# Tuning a minibinder against a Clostridium phosphoesterase

The surface this binder covers is a patch of β-sheet and nearby loops toward the C-terminus of a Clostridium phosphoesterase. Hydrophobic side chains sit among charged ones there, and one strand offers backbone groups for pairing. All structures and binding outcomes below come from computational prediction, not experiment.

Target sequence: MLVGILSDTHRNKVNMDKAIEKIKKCDLVFHLGDNYEDIDYIKRIYKGKIIGVCGNCDTTKKLSKEAVYKLKGHTIFLTHGDCYRVKLNTFNLKYRAMEIGANIVLYGHSHMSFIEKDGDILFINPGSVGEPIDRNPSIAIMEINENNIECKIISI

Starting binder: MRRIVRYMRRTLRRQGYPYRVQVNRQGLPEVLLINRKGEPVFFQAPPFDSFEGYRDFFLRRLERAN

The binder has 66 residues, so any higher residue number belongs to the target. Its third strand pairs with the target strand running from I149 to I153, while its other strands and second helix contribute side chains. Each step mutates the best design so far, the parent sequence, and is compared with it.

## Step 1

E30->M + E39->D + Q44->R scores far below the parent sequence. In the parent, E30 on the binder's second strand forms a salt bridge with target K117. On the third strand, E39 hydrogen-bonds to S155 and Q44 to the backbone of I149. Methionine removes a charge, aspartate shortens the reach, and arginine adds length and positive charge. Any of these could matter, and the variant has no reliable modelled placement to inspect. The parent stays.

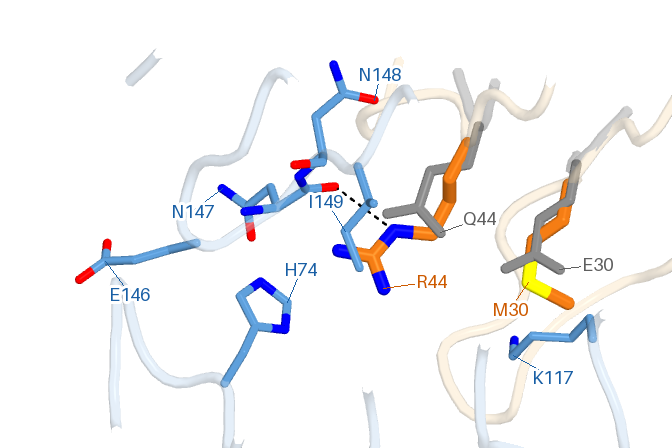
Q44->R and E30->M near target K117, N148 and I149, with old side chains in gray, new ones in orange and target residues in blue. Only one of the repeated predictions is pictured each time, with dashes for its possible hydrogen bonds; the text follows the consensus of the predictions, so the two can differ.

## Step 2

R20->Y scores about level with the parent sequence and is not kept. R20, on the binder's first strand, makes a salt bridge with target E116 and a hydrogen bond to the K117 backbone. Tyrosine keeps no lasting contact. Since this mutation is made alone, the arginine's interactions appear dispensable, however attractive they look in the structure.

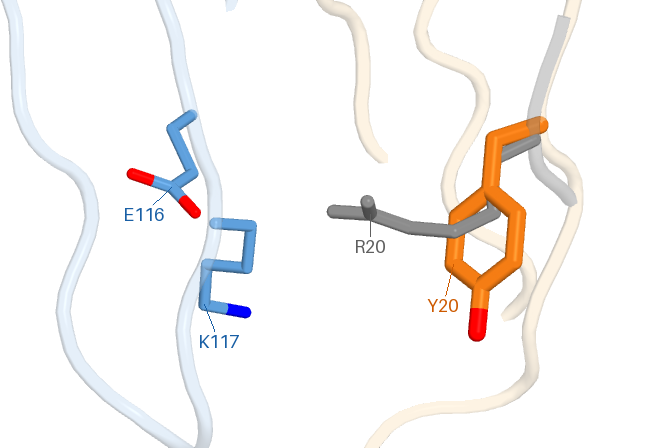
R20->Y beside target E116 and K117.

## Step 3

E30->Q + A45->N is predicted to bind more weakly, so the parent stays. Glutamine still hydrogen-bonds to target K117 but cannot pair with its charge. In the binder's loop, A45 grazes N148, and asparagine loses even that. Elsewhere, new contacts from G38 to R135 and E39 to I153 appear, while R20 releases the K117 backbone. The missing salt bridge is a plausible cause, though A45->N may contribute.

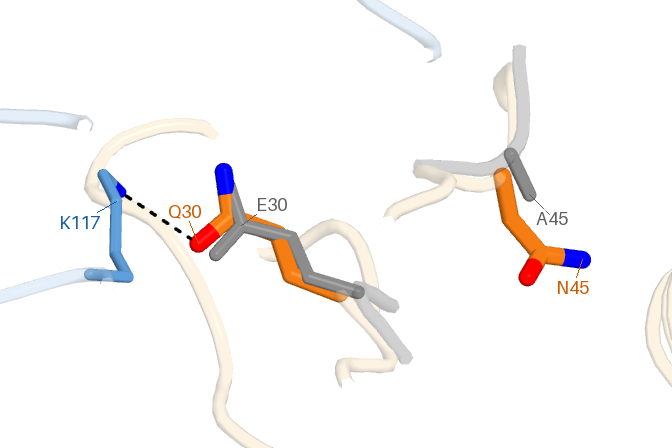
E30->Q and A45->N, shown with target K117.

## Step 4

With E30->L + E39->Y, the complex is predicted to be greatly destabilized, and no dependable docking emerges. Leucine cannot supply the charge that E30 presents to target K117. Tyrosine puts a bulky ring where E39 hydrogen-bonds to the side chain and backbone of S155. Both acids change together, so their costs cannot be separated. Neither mutation is kept.

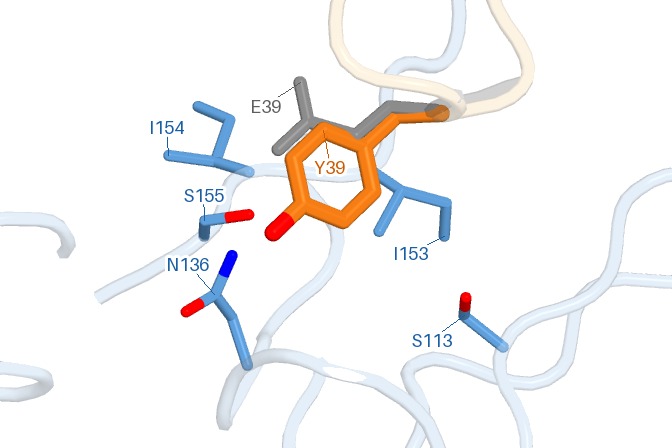
E39->Y overlaid on the parent's pose, near target I153, I154 and S155.

## Step 5

E39->D + F43->D + Q44->L lands far below the parent sequence and is dropped. All of these sit on the pairing strand. F43 rests against target E150, so aspartate there would replace packing with likely charge repulsion. Leucine lacks Q44's hydrogen-bonding amide, and D39 may fall short of S155. These remain inferences, because the model cannot place the variant with confidence.

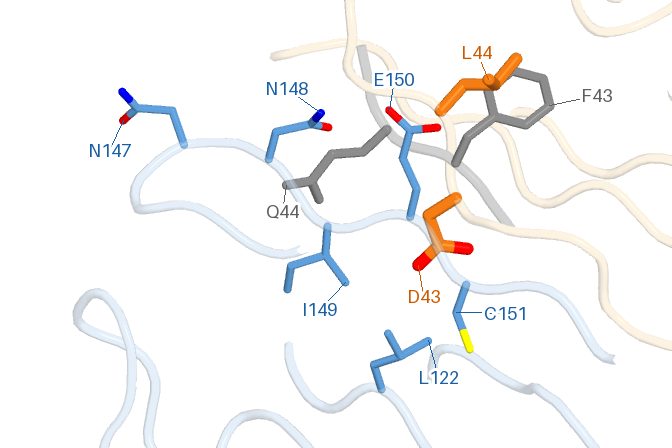
Q44->L and F43->D overlaid on the parent's pose, near target I149, E150 and C151.

## Step 6

R20->Q + F57->M is predicted to weaken binding, leaving the parent in place. Q20 loses the arginine's links to target E116 and K117. On the binder's second helix, F57 only brushes E150, and methionine makes no consistent contact. The variant does gain E39 packing on I153 and a salt bridge from R64 to E150. Since step 2 tolerates losing R20, suspicion leans toward losing the ring at 57, although glutamine at 20 is not tested alone.

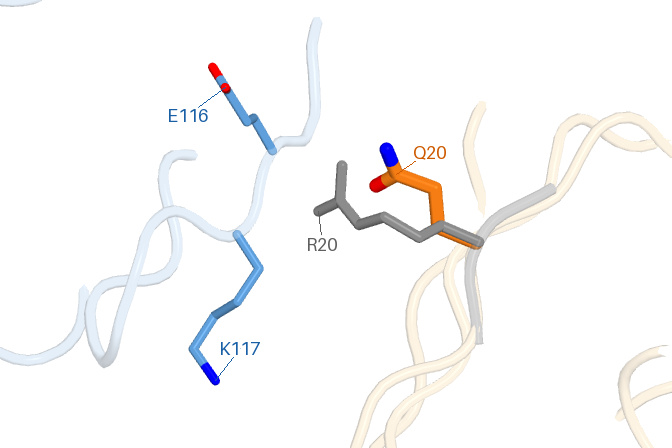
R20->Q next to target E116 and K117.

## Step 7

F57->W is predicted to bind more tightly and becomes the parent sequence. The larger ring is still only in light contact, now with target N148 as well as E150. More happens elsewhere: E39 packs against I153, Q44 hydrogen-bonds to the N147 backbone, and P47 settles against N147. The tryptophan earns the credit, perhaps by adjusting how the helix supports the pairing strand and the loop after it.

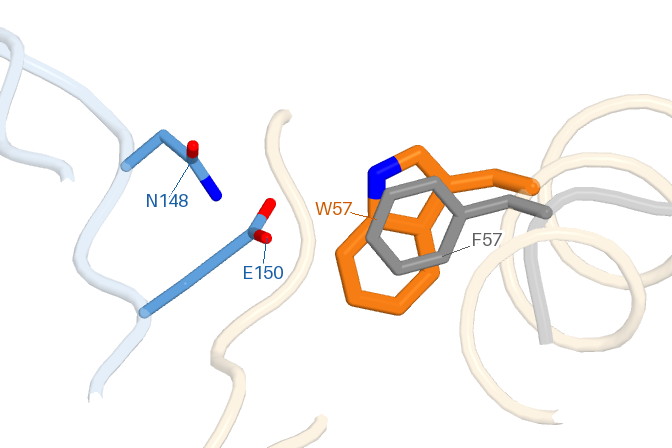
F57->W near target N148 and E150.

## Step 8

E30->Q, by itself, is predicted to destabilize the complex severely and is not kept. In this parent, E30 both lies against target K117 and forms a salt bridge with it. Glutamine has almost the same shape but no charge, and the variant has no trustworthy binding pose. This points to the negative charge as what matters, consistent with steps 1, 3 and 4. The drop is larger than in step 3, where the background and accompanying mutation differ.

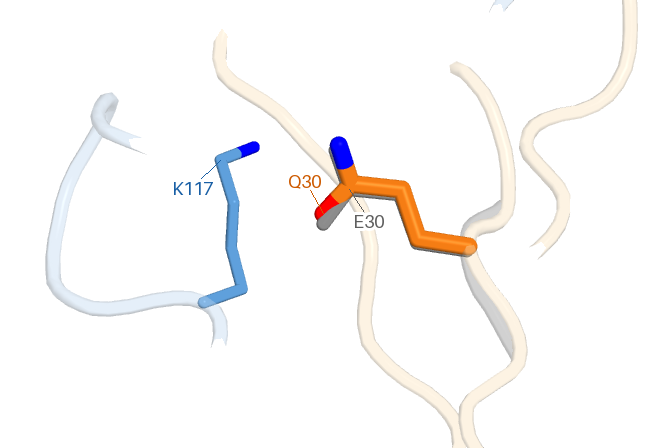
E30->Q beside target K117.

## Step 9

I34->T + P40->L scores above the parent sequence, and both mutations are carried forward. Position 34, on the second strand, has no persistent target contact either way. P40 packs against target I115 and I153, whereas leucine packs against F114 and I115 and retains the backbone hydrogen bond with I153. Leucine suits both a β-strand and this hydrophobic patch, making it the likelier contributor, though it is not isolated. The gain comes despite Q44 and P47 losing their contacts with N147.

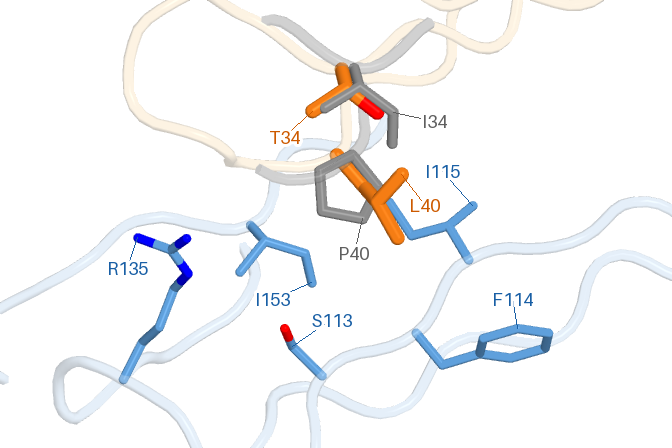
P40->L and I34->T, shown with target F114, I115 and I153.

## Step 10

For L32->Y + N35->S + E39->Q, the prediction is weaker binding, and the parent stands. On the second strand, Y32 keeps leucine's contact with target I115 and also reaches E116 and the K117 backbone, while S35 loses a faint contact with K152. P46 gains packing on N148. However, Q39 only skims I153, I154 and S155, where glutamate packs closely and hydrogen-bonds to S155. That loss may outweigh the additions.

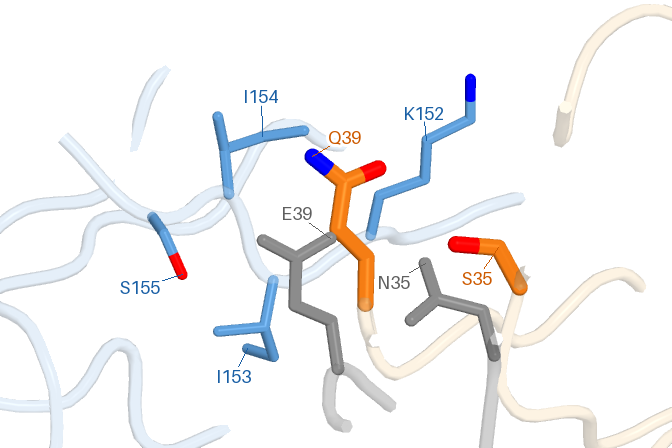
E39->Q and N35->S near target K152, I153, I154 and S155.

## Step 11

L40->P + F42->W scores well below the parent sequence, a large drop, and is discarded. The parent's F42 nestles among target I115, L122 and I149, with its backbone paired to C151. Proline at 40 gives up leucine's contact with F114, but earlier parents dock with proline there. Tryptophan being too large for the site is therefore the likelier explanation, though there is no reliable pose to confirm it.

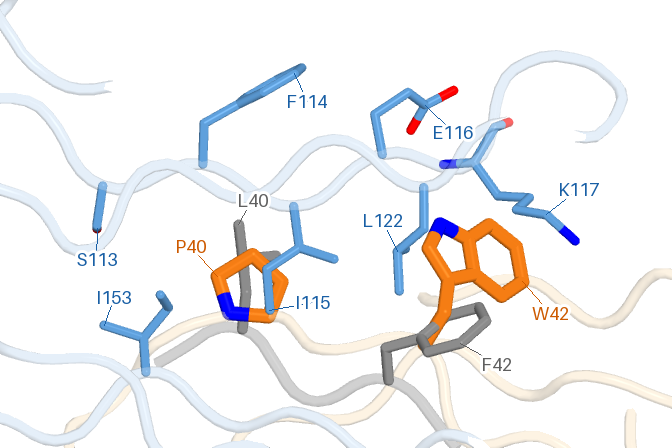
L40->P and F42->W overlaid on the parent's pose, near target F114, I115, L122 and I153.

## Step 12

L40->K + F42->V is predicted to bind far more weakly, so the parent is unchanged. Lysine would bring a charge to the hydrophobic surface of target F114 and I115. Valine favors strands, but is probably too short to cover I115, L122 and I149 as phenylalanine does. The binder's position becomes uncertain, and either mutation could be responsible.

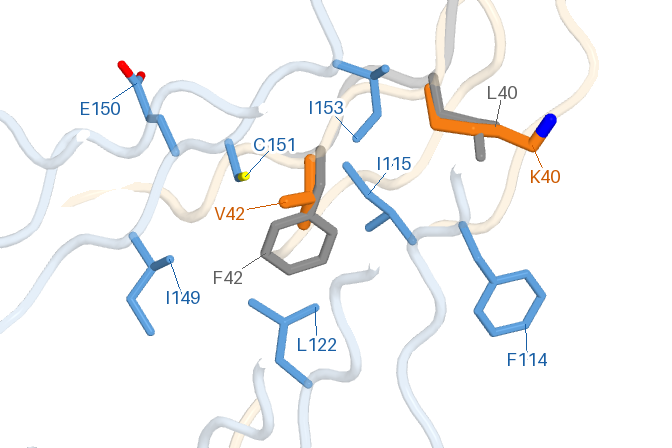
F42->V and L40->K near target F114, I115, L122 and I149.

## Step 13

A45->L + R64->F leaves predicted binding essentially unchanged, and neither is adopted. Both positions are peripheral. Loop residue 45 goes from grazing target N147 and N148 to grazing only N148, and helix residue 64 just brushes K152 with either side chain. Q44 gains contacts with I149, while E30 loses its packing against K117. Extra hydrophobic bulk at these margins seems to buy nothing.

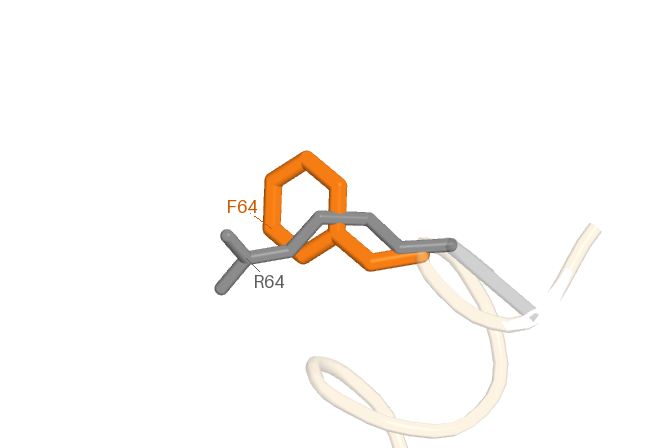
R64->F, with no target residue close enough to be drawn.

## Step 14

E30->L + E39->H + A45->Q falls far below the parent sequence and is set aside. L30 still lies against target K117, but the salt bridge is gone. H39 packs on I153 and S155 and hydrogen-bonds to the serine's side chain, losing glutamate's hold on its backbone and the contact with I154. Q45 stays marginal, near N148. Given step 8, the lost charge at 30 could explain much of the drop, and packing alone seems a poor substitute.

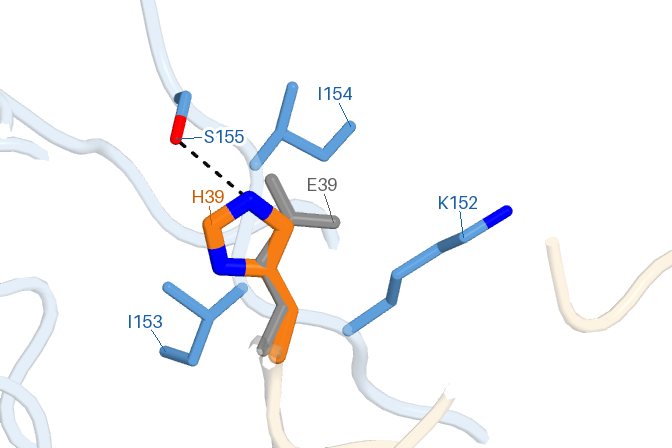
E39->H near target I153, I154 and S155.

## Step 15

F42->L + P46->S + N66->Q is predicted to destabilize the complex greatly, and the parent is retained. The binder's loop residues P46 and N66 make only glancing contacts, P46 with target N147 and N148, and N66 with K152. F42 is far more engaged, so swapping its flat ring for a smaller branched side chain is the main suspect. Losing proline could also loosen the loop. No convincing pose is available to settle it.

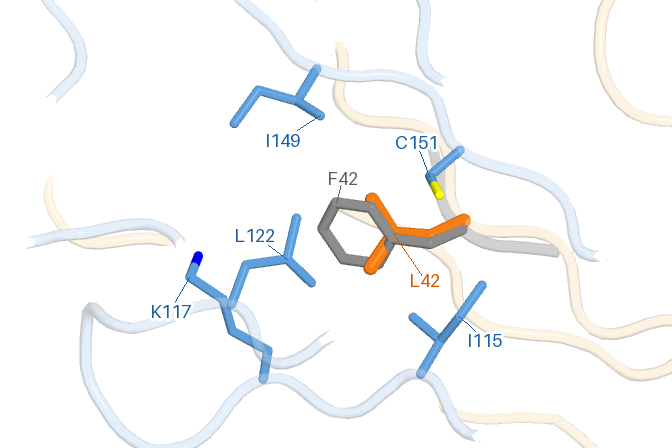
F42->L among target I115, L122 and I149.

## Step 16

M8->L + F51->Y is predicted to stabilize the complex and becomes the new parent sequence. Position 8 is on the binder's first helix and 51 on its second, and neither keeps a regular target contact before or after. Elsewhere, Q44 regains its hydrogen bond to the target's N147 backbone, and P46 packs against N147 and N148. The effect may be indirect, through the binder's own fold, and cannot be assigned to either mutation.

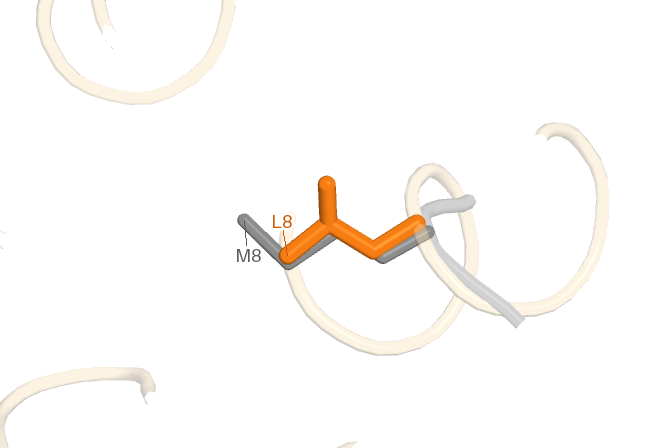
M8->L, with no target residue within drawing range.

## Step 17

I4->L + Y19->H + R36->Y scores above the parent sequence, and all are kept. They lie in the binder's first helix, first strand and a loop, respectively, and none makes a sustained target contact with either side chain. The only contact change is that F42 stops packing against target K117. The contacts do not explain this improvement.

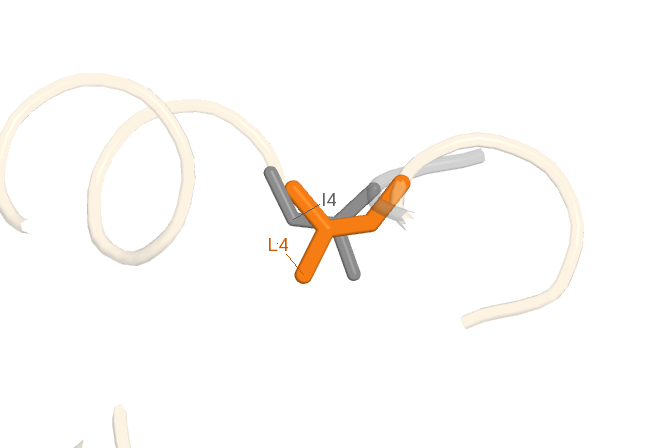
I4->L, with no target residue near enough to show.

## What this target wants from a binder

The best design is the one from step 17. It scores far above the start, has a confidently predicted interface, and carries I4->L + M8->L + Y19->H + I34->T + R36->Y + P40->L + F51->Y + F57->W.

Final binder: MRRLVRYLRRTLRRQGYPHRVQVNRQGLPEVLLTNYKGELVFFQAPPFDSYEGYRDWFLRRLERAN

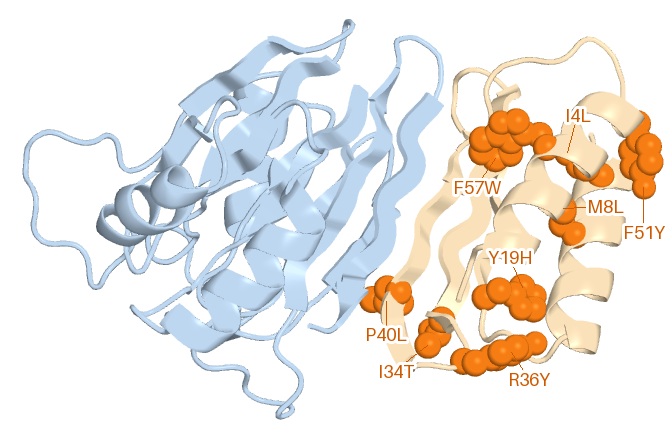
The final complex, with the target in pale blue, the binder in pale orange and side chains that differ from the start as orange spheres.

The predictions favor a binder strand that pairs its backbone with target I149, C151 and I153. Along it, they favor leucine at 40 against F114 and I115, and phenylalanine at 42 against I115 and L122, with L32 also covering I115. Every variant with a larger or smaller residue at 42 scores far lower, though each carries other mutations.

Among polar contacts, the clearest preference is for a negative charge at binder position 30, facing target K117. Glutamate at 39 for S155 and glutamine at 44 for the backbone near N147 also look worth keeping, although neither is tested alone. Around target E150, the favored design has F43, the salt-bridging R61 and tryptophan at 57, the only mutation shown to help by itself. Positions 20, 45 and 64 tolerate the occasional substitution, and changes away from the interface can improve the prediction.

The predictions argue against neutralizing E30, resizing F42, placing a charge on the hydrophobic patch at 40, or pointing an acid toward target E150.